# Fitting a minibinder to a patchwork of charges, histidines and hydrocarbon

A surface that mixes acids, bases and hydrophobic groups poses an awkward problem: a binder has to cover the greasy parts without leaving their polar neighbours short of partners. The target here, a glycine-rich domain-containing protein from Actinomycetes (possibly a single domain of it), offers just such a surface. All structures and binding effects described here are computed, and none has been measured.

Target sequence: MKNPRTLISSDLFGKLAARVGKDEGIDLTLAERIVEQTLVFLVACGQNPGAKLAPSNATDPGWHAFILHTKAYTEFCERVAGRFIHHLPITNEDIRSGNALARTLRALERTGYRVDRDLWQRTPTCMNTCNHPCHDSDDDDGDEDDGK

Starting minibinder, 93 residues: GMEKFYELFRKYLSGEKPDYEELLKAAKEVSRKEFLEVAKNIPVESIKNIDPVIAEHLKPFVEAAKKGELSKEDVRSQKKFIKAVIEELIENQ

In silico complex, binder last:
Amino acid sequence: MKNPRTLISSDLFGKLAARVGKDEGIDLTLAERIVEQTLVFLVACGQNPGAKLAPSNATDPGWHAFILHTKAYTEFCERVAGRFIHHLPITNEDIRSGNALARTLRALERTGYRVDRDLWQRTPTCMNTCNHPCHDSDDDDGDEDDGK
Amino acid sequence: GMEKFYELFRKYLSGEKPDYEELLKAAKEVSRKEFLEVAKNIPVESIKNIDPVIAEHLKPFVEAAKKGELSKEDVRSQKKFIKAVIEELIENQ
């Protein structure tokens, strides 16, 4: 399987990983893994036009970091997809059901790049502790917590 | 608060140059819920005279905010992104 970090220059890779590490408060090793999976995800988007592939905790921070390097991001999209890859919202129902994640994992595996499956868990941040009911807003719902 | 962030962010989106340090401070002080409310109130046509890639990224988010189509995670992620954009503006002054 191919190493995803070779998809971009070492200099750019280092900058993206540093930004992710800073923004997420995580160590550099985890940040590098996130950036690697962001690159695989974007390749998968390029190979599957029209597919509703979803970023997760694995790719969303890396994707936003890459977009900050706007010229490099545009050039990368042209190279892997022949078009600009837009960061569009996915519906709450699609994300909660796991349909978007399952579809994304299949597309990632078809790229031929190394897939770090631990970063593609159903809910790696808020629901990776399965001792709580998995719901979108029961105890931390912003709609019900208006700051009073 | 939220009004201060809205004011400064609107200046940035229009191509004016607000005090970026004050914009960052205001961005850090708003909650996820307040950030979403700000996004709902941004006219899409007012997003002009900024980096076109950033603009093309922000416009769909603002549209989705108005339609109520954003998850809590989408909003949190975008808030972090906006903070990062402002940090880059400060560093590139």

At the outset, the binder's helix 5 lays Phe81, Ala84 and Val85 against target Leu68, while its Lys80, Glu87 and Glu88 form salt bridges nearby. Helix 4 and its flanking loops run from target Thr70 across to target His87 and Pro89. Each mutant is built on, and compared with, the current lead, meaning the best design so far. Residues belong to the binder unless marked as the target's.

## Along helices 4 and 5

Ile54Ser + Arg76His ranks far lower than the starting design. No reliable binding arrangement emerges, so there are no new contacts to read. Ile54 normally rests on target Thr70, whereas Arg76 has no consistent partner. Replacing that hydrophobic contact with a small polar serine is a plausible cause, though the mutations are not tested separately.

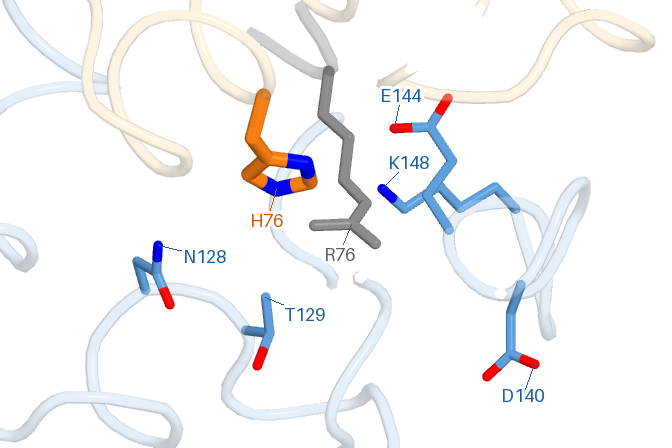
Arg76His near target Asn128, Thr129, Asp140, Glu144 and Lys148, with the old side chain gray, the new one orange and target residues blue. Each close-up shows one of several predicted models, with close polar atoms joined by dashes; the text goes by what most predictions agree on, which may be fewer bonds.

Arg76Phe + Gln78Thr + Glu91Tyr is predicted to be deleterious. Positions 76 and 91 have no lasting contact before or after, and position 78 only grazes target His64 in either form. Asp74 even gains packing against target Pro89, so the contacts do not explain the decline.

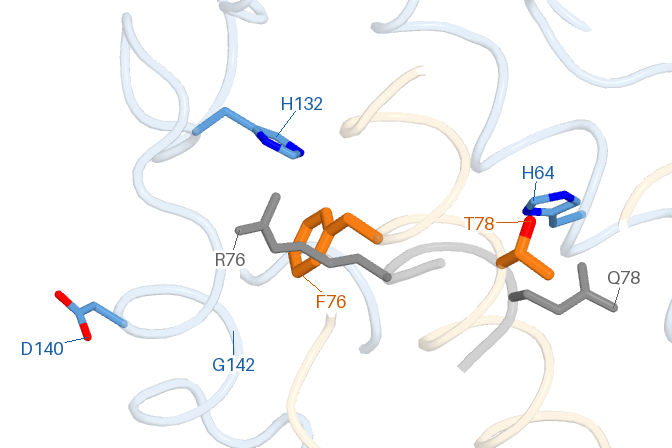
Arg76Phe and Gln78Thr with target His64, His132, Asp140 and Gly142.

With His57Arg + Glu88Leu + Glu91Lys, the design ranks much lower. Arg57 keeps the histidine's hydrogen bond to target His64 and its packing, and position 91 remains unengaged. Leu88 still touches target Leu68 but cannot form glutamate's salt bridge to target Arg19, and the binder shifts. Losing that bridge while adding positive charge may account for the drop.

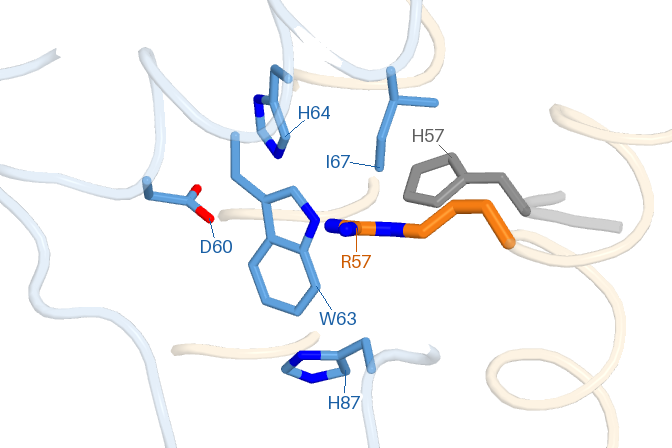
His57Arg among target Asp60, Trp63, His64, Ile67 and His87.

Lys72Leu + Glu87Lys + Glu88Asp is predicted to be roughly neutral, and the starting design stays in place. Position 72 loses its hydrogen bond to the backbone of target Asp136, and position 87 its salt bridges to target Arg19 and Lys22. Asp88 still pairs with target Arg19. As the binder moves, His57 loses its hydrogen bond, but Arg76 bonds to target Asn57 and Glu91 pairs with target Lys22, which may offset the losses.

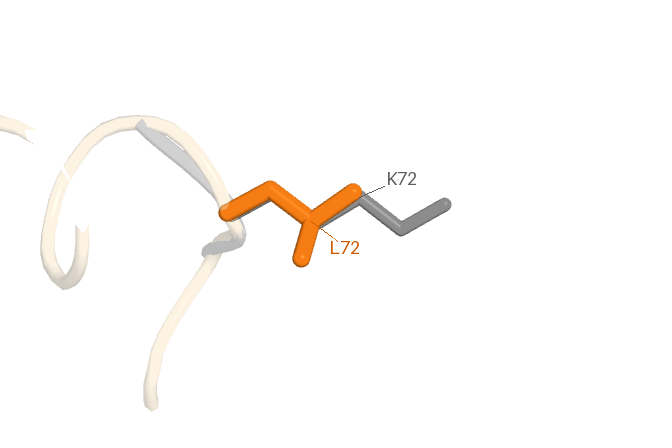
Lys72Leu, with the old binder overlaid on the new pose and no target residue near enough to draw.

## Around target Asp60 and His87

Glu73His ranks higher and becomes the current lead. The glutamate has no stable partner, whereas the histidine lies against target Asn57 and hydrogen-bonds to target Asp60. As a lone mutation, it can take the credit. The likely reason is that an acid on the target is better met by a hydrogen-bond donor than by another acid.

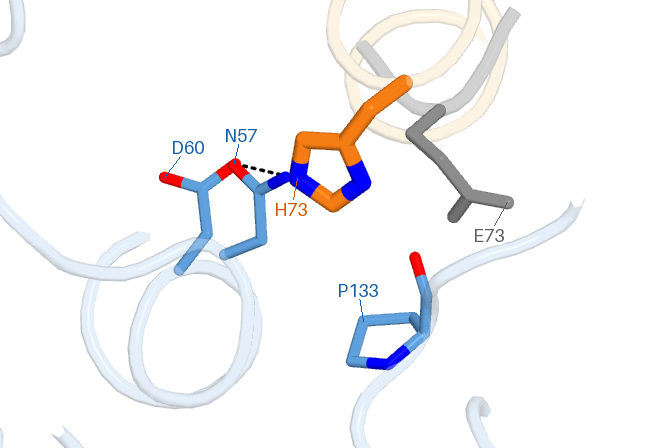
Glu73His beside target Asn57, Asp60 and Pro133.

Adding Phe61Tyr + Gln78Ile is predicted to be beneficial, and both are carried forward. Unlike the phenylalanine, Tyr61 settles against target His87 and Pro89, and it hydrogen-bonds to that histidine. Ile78, like the glutamine, merely brushes target His64. The binder also shifts: Ser77 trades its hydrogen bonds for packing on target His64, and Asp74 approaches the like-charged target Asp60. Tyrosine, with its added hydroxyl, looks the likelier contributor, but its effect is not isolated.

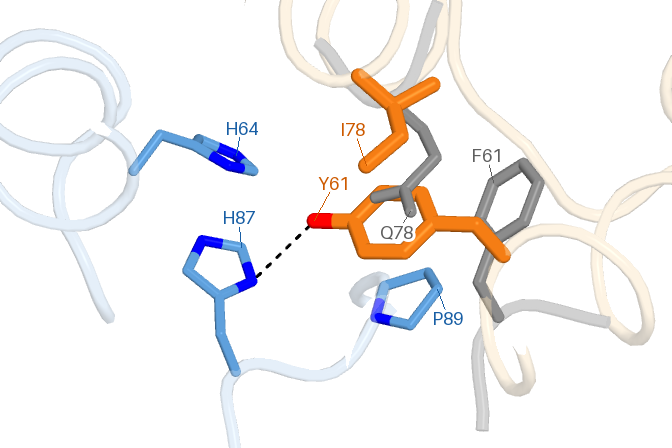
Phe61Tyr and Gln78Ile with target His64, His87 and Pro89.

## Polar contacts at target Thr70, Asp60 and Glu24

Asp51Gln ranks lower than the current lead. In this loop position, either side chain packs against target Thr70 and hydrogen-bonds to it, so the contacts offer no explanation. Aspartate's charge or shorter reach may suit the loop leading into helix 4.

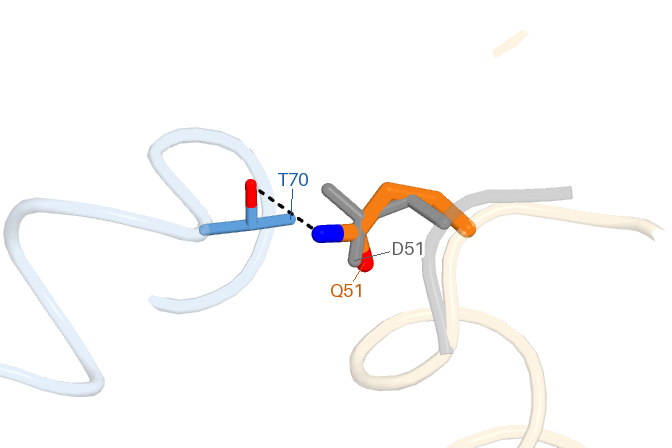
Asp51Gln next to target Thr70.

The mutant Lys28Gln + His73Tyr + Lys80Tyr is predicted to be strongly deleterious. Tyr73 stays against target Asn57 but loses the hydrogen bond to target Asp60, and Tyr80 gives up the salt bridge to target Glu24. Position 28, in helix 2, loses only a glancing touch on the target's tail. Although Ser77 regains its hydrogen bonds, the tyrosines seem poor substitutes opposite these acids.

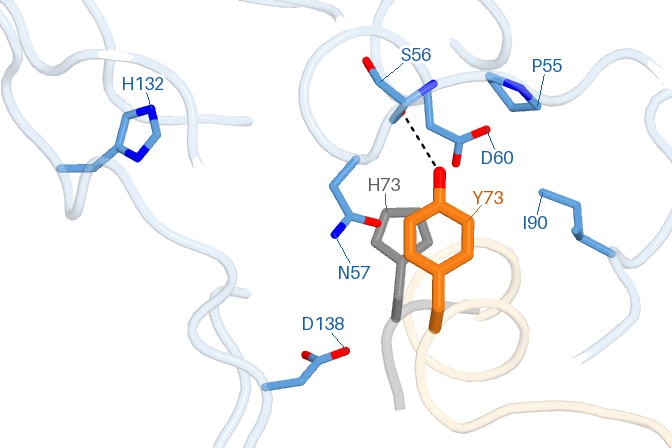
His73Tyr with nearby target residues, including Asn57, Asp60 and Ile90.

## Between target His64 and His87

Pro18Val + His57Glu + Ser77Gln ranks higher, and all three mutations enter the current lead. Glu57 preserves the histidine's packing and its hydrogen bond to target His64, and adds a bond to target His87, which Tyr61 relinquishes. The longer Gln77 reaches target Glu24 with a hydrogen bond and lies against target Pro61 as well as His64. Loop position 18 makes no regular contact either way. The gain probably comes from position 57, 77 or both.

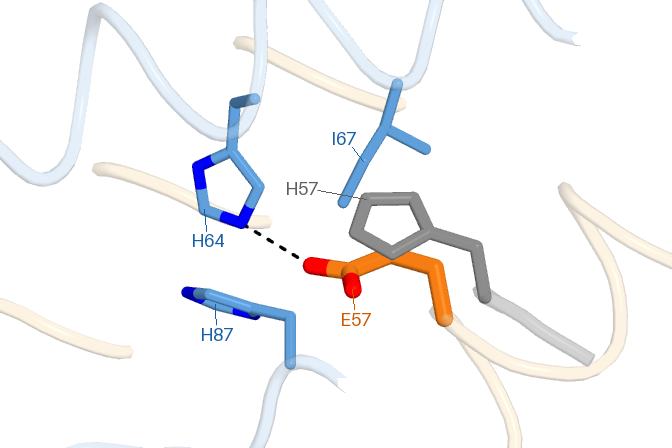
His57Glu facing target His64, Ile67 and His87.

Val30Ala + Glu57Leu + Val85Ile ranks far lower. Leu57 contacts target Ile67 and Phe84, but its side chain cannot hydrogen-bond to the target's histidines. Ile85 meets target Leu68 more loosely than valine does, and Ala30 gains just a faint touch on target Asp145. His73 also loses its packing on target Asn57 and its bond to target Asp60. The result fits a need for a polar group at 57, though the other mutations may share the blame.

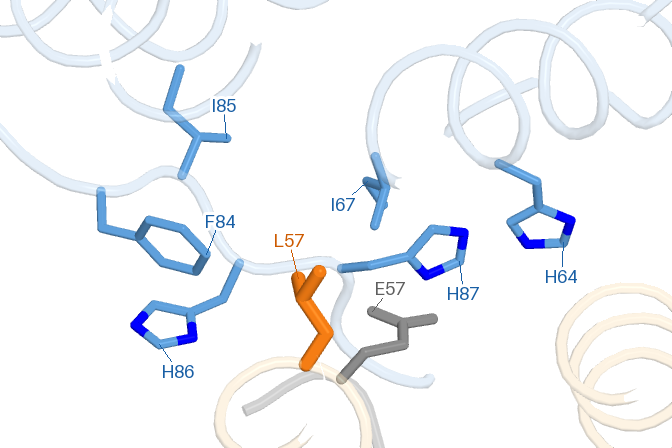
Glu57Leu with target residues including His64, Ile67, Phe84 and His87.

## Helix 5, from target Leu68 to Ile90

For Ala84Val + Glu88Asp, the predicted effect is strongly deleterious. Val84 keeps alanine's contact with target Leu68 but loses that with target Arg19, while Asp88 retains the glutamate's partners. The binder shifts, gaining a salt bridge from Glu91 to target Lys22 but breaking hydrogen bonds from Glu57 to target His87 and from Tyr61 to target His64. Glu88Asp also appears in the earlier neutral mutant, so suspicion falls on the bulkier, branched valine, although the backgrounds differ.

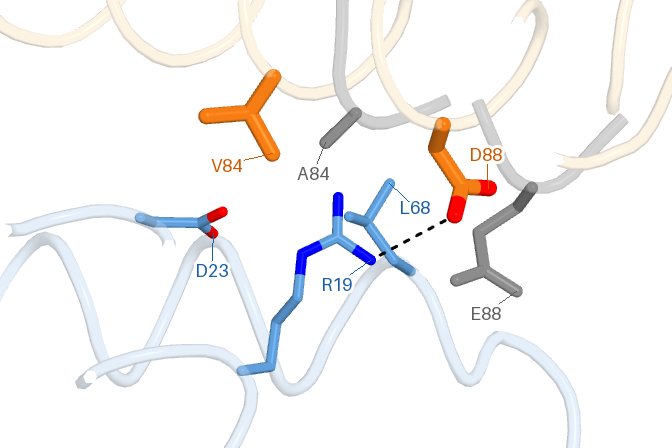
Ala84Val and Glu88Asp beside target Arg19, Asp23 and Leu68.

Asp74Phe + Val85Asn ranks much lower than the current lead. Asp74 sits near the like-charged target Asp60, yet it also packs against target Pro89 and Ile90 and hydrogen-bonds to the latter's backbone. Phe74 hardly reaches that loop, and polar Asn85 largely lets go of target Leu68. Any relief of charge repulsion appears to be outweighed by these losses.

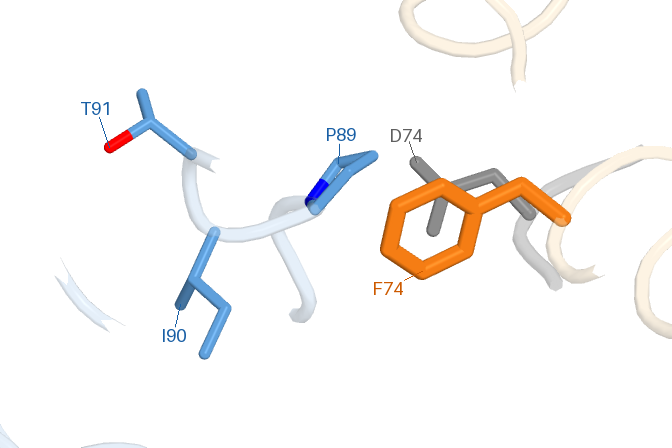
Asp74Phe alongside target Pro89, Ile90 and Thr91.

## The polar rim and the target's acidic tail

Asp51Ile + Lys80Ala is predicted to be highly deleterious, and the binder cannot be placed with confidence. In the current lead, Asp51 hydrogen-bonds to target Thr70, while Lys80 pairs with target Glu24 and bonds to the backbone of target Asp23. Neither new side chain can do this chemistry, so either mutation could be responsible.

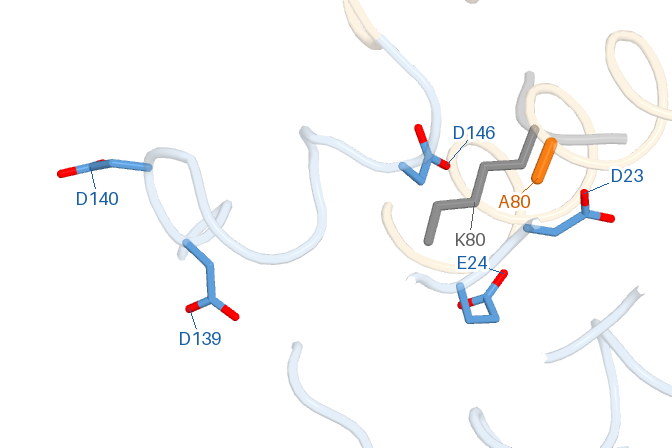
Lys80Ala with target Asp23, Glu24, Asp139, Asp140 and Asp146.

Arg32Gln ranks about level with the current lead and is not kept. The arginine, in helix 3, forms a salt bridge with target Asp141, whereas the glutamine rests against target Glu144. The bridge seems dispensable, perhaps because such an acidic tail is flexible and well hydrated.

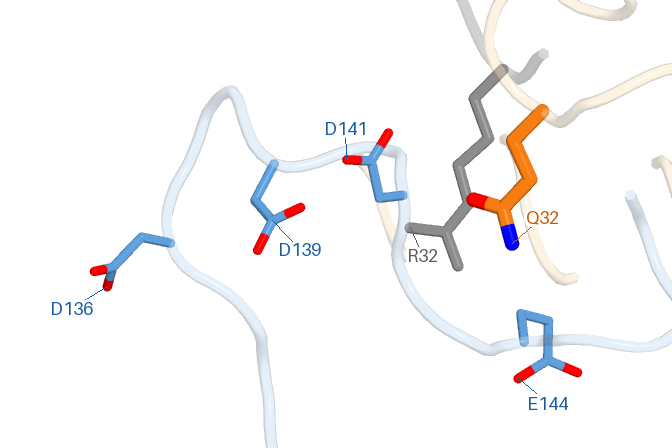
Arg32Gln near target Asp136, Asp139, Asp141 and Glu144.

Combining Asp74Ile + Gln77Phe + Glu87Gln gives a mutant that ranks far lower. The mutations remove the groups that hydrogen-bond to target Ile90 and Glu24, along with the charge that pairs with target Arg19 and Lys22. The modelled complex is too uncertain to show what replaces these contacts or which loss matters most.

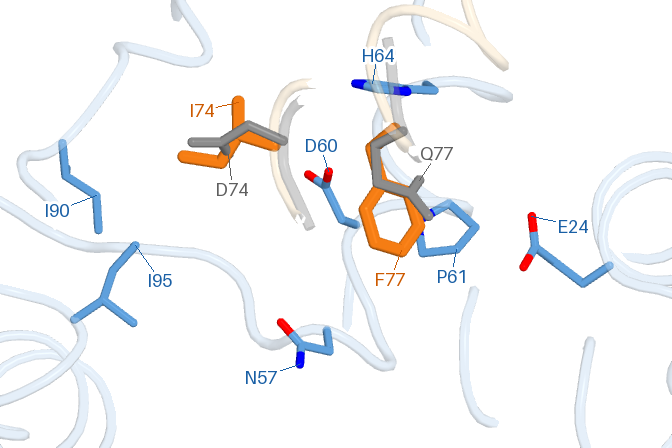
Gln77Phe and Asp74Ile with target residues including Glu24, Asp60, Pro61, His64 and Ile90.

Lys28Gln + Asp51Arg is predicted to be strongly deleterious. Position 28 has no persistent contact in either design. Arg51 loses the hydrogen bond to target Thr70 and only skims that residue and target Leu68. The binder shifts, costing Glu57 its bond to target His87 and Tyr61 its packing there. A long, positive side chain at 51 is the probable cause, in keeping with the other replacements of this aspartate.

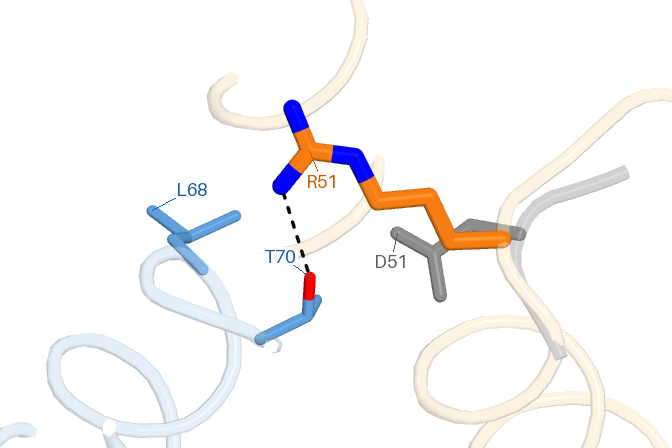
Asp51Arg beside target Leu68 and Thr70.

## What this target wants from a binder

The best design carries Pro18Val + His57Glu + Phe61Tyr + Glu73His + Ser77Gln + Gln78Ile. It ranks far higher than the start, and its interface is predicted with confidence.

Final sequence: GMEKFYELFRKYLSGEKVDYEELLKAAKEVSRKEFLEVAKNIPVESIKNIDPVIAEELKPYVEAAKKGELSKHDVRQIKKFIKAVIEELIENQ

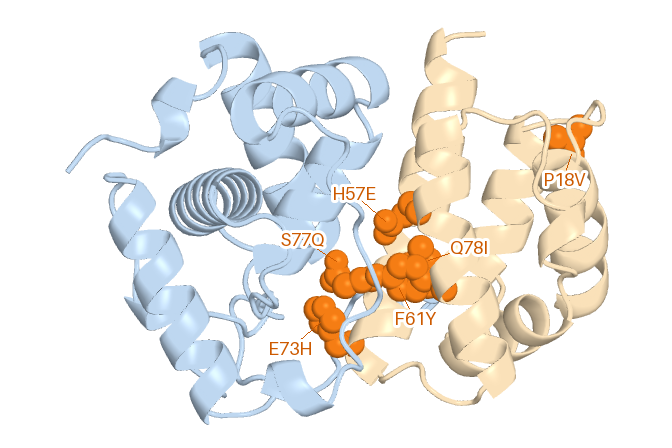
The whole final complex, with the target pale blue, the binder pale orange and side chains that differ from the start as orange spheres.

The predictions favor a compact hydrophobic centre surrounded by well-matched polar groups. Phe81, a small Ala84 and Val85 cover target Leu68, while Val53 and Ile54 cover target Thr70. Positions 53 and 81 are never varied, so their roles rest on the modelled structure alone.

Around that centre, single mutations give the clearest evidence: histidine is preferred to glutamate at 73, facing target Asp60, and aspartate to glutamine at 51, facing target Thr70. Combined mutations point to a hydrogen-bonding glutamate at 57 between target His64 and His87, a tyrosine at 61 against target His87 and Pro89, and the donors Gln77 and Lys80 toward target Glu24. They also support keeping Asp74 for the backbone of target Ile90 and an acid at 88 for target Arg19. The salt bridge from Arg32 looks optional, and those from Glu87 may be replaceable when other contacts compensate.

The predictions disfavor designs that swap the polar groups at 51, 57, 74, 77, 80 or 88 for hydrophobic or aromatic ones, put polar residues at 54 or 85, or add bulk at 84. Because these changes come in combinations, each is a warning rather than an isolated effect. On this surface, the favored route is to preserve the existing packing and give the target's polar groups partners of suitable reach and charge.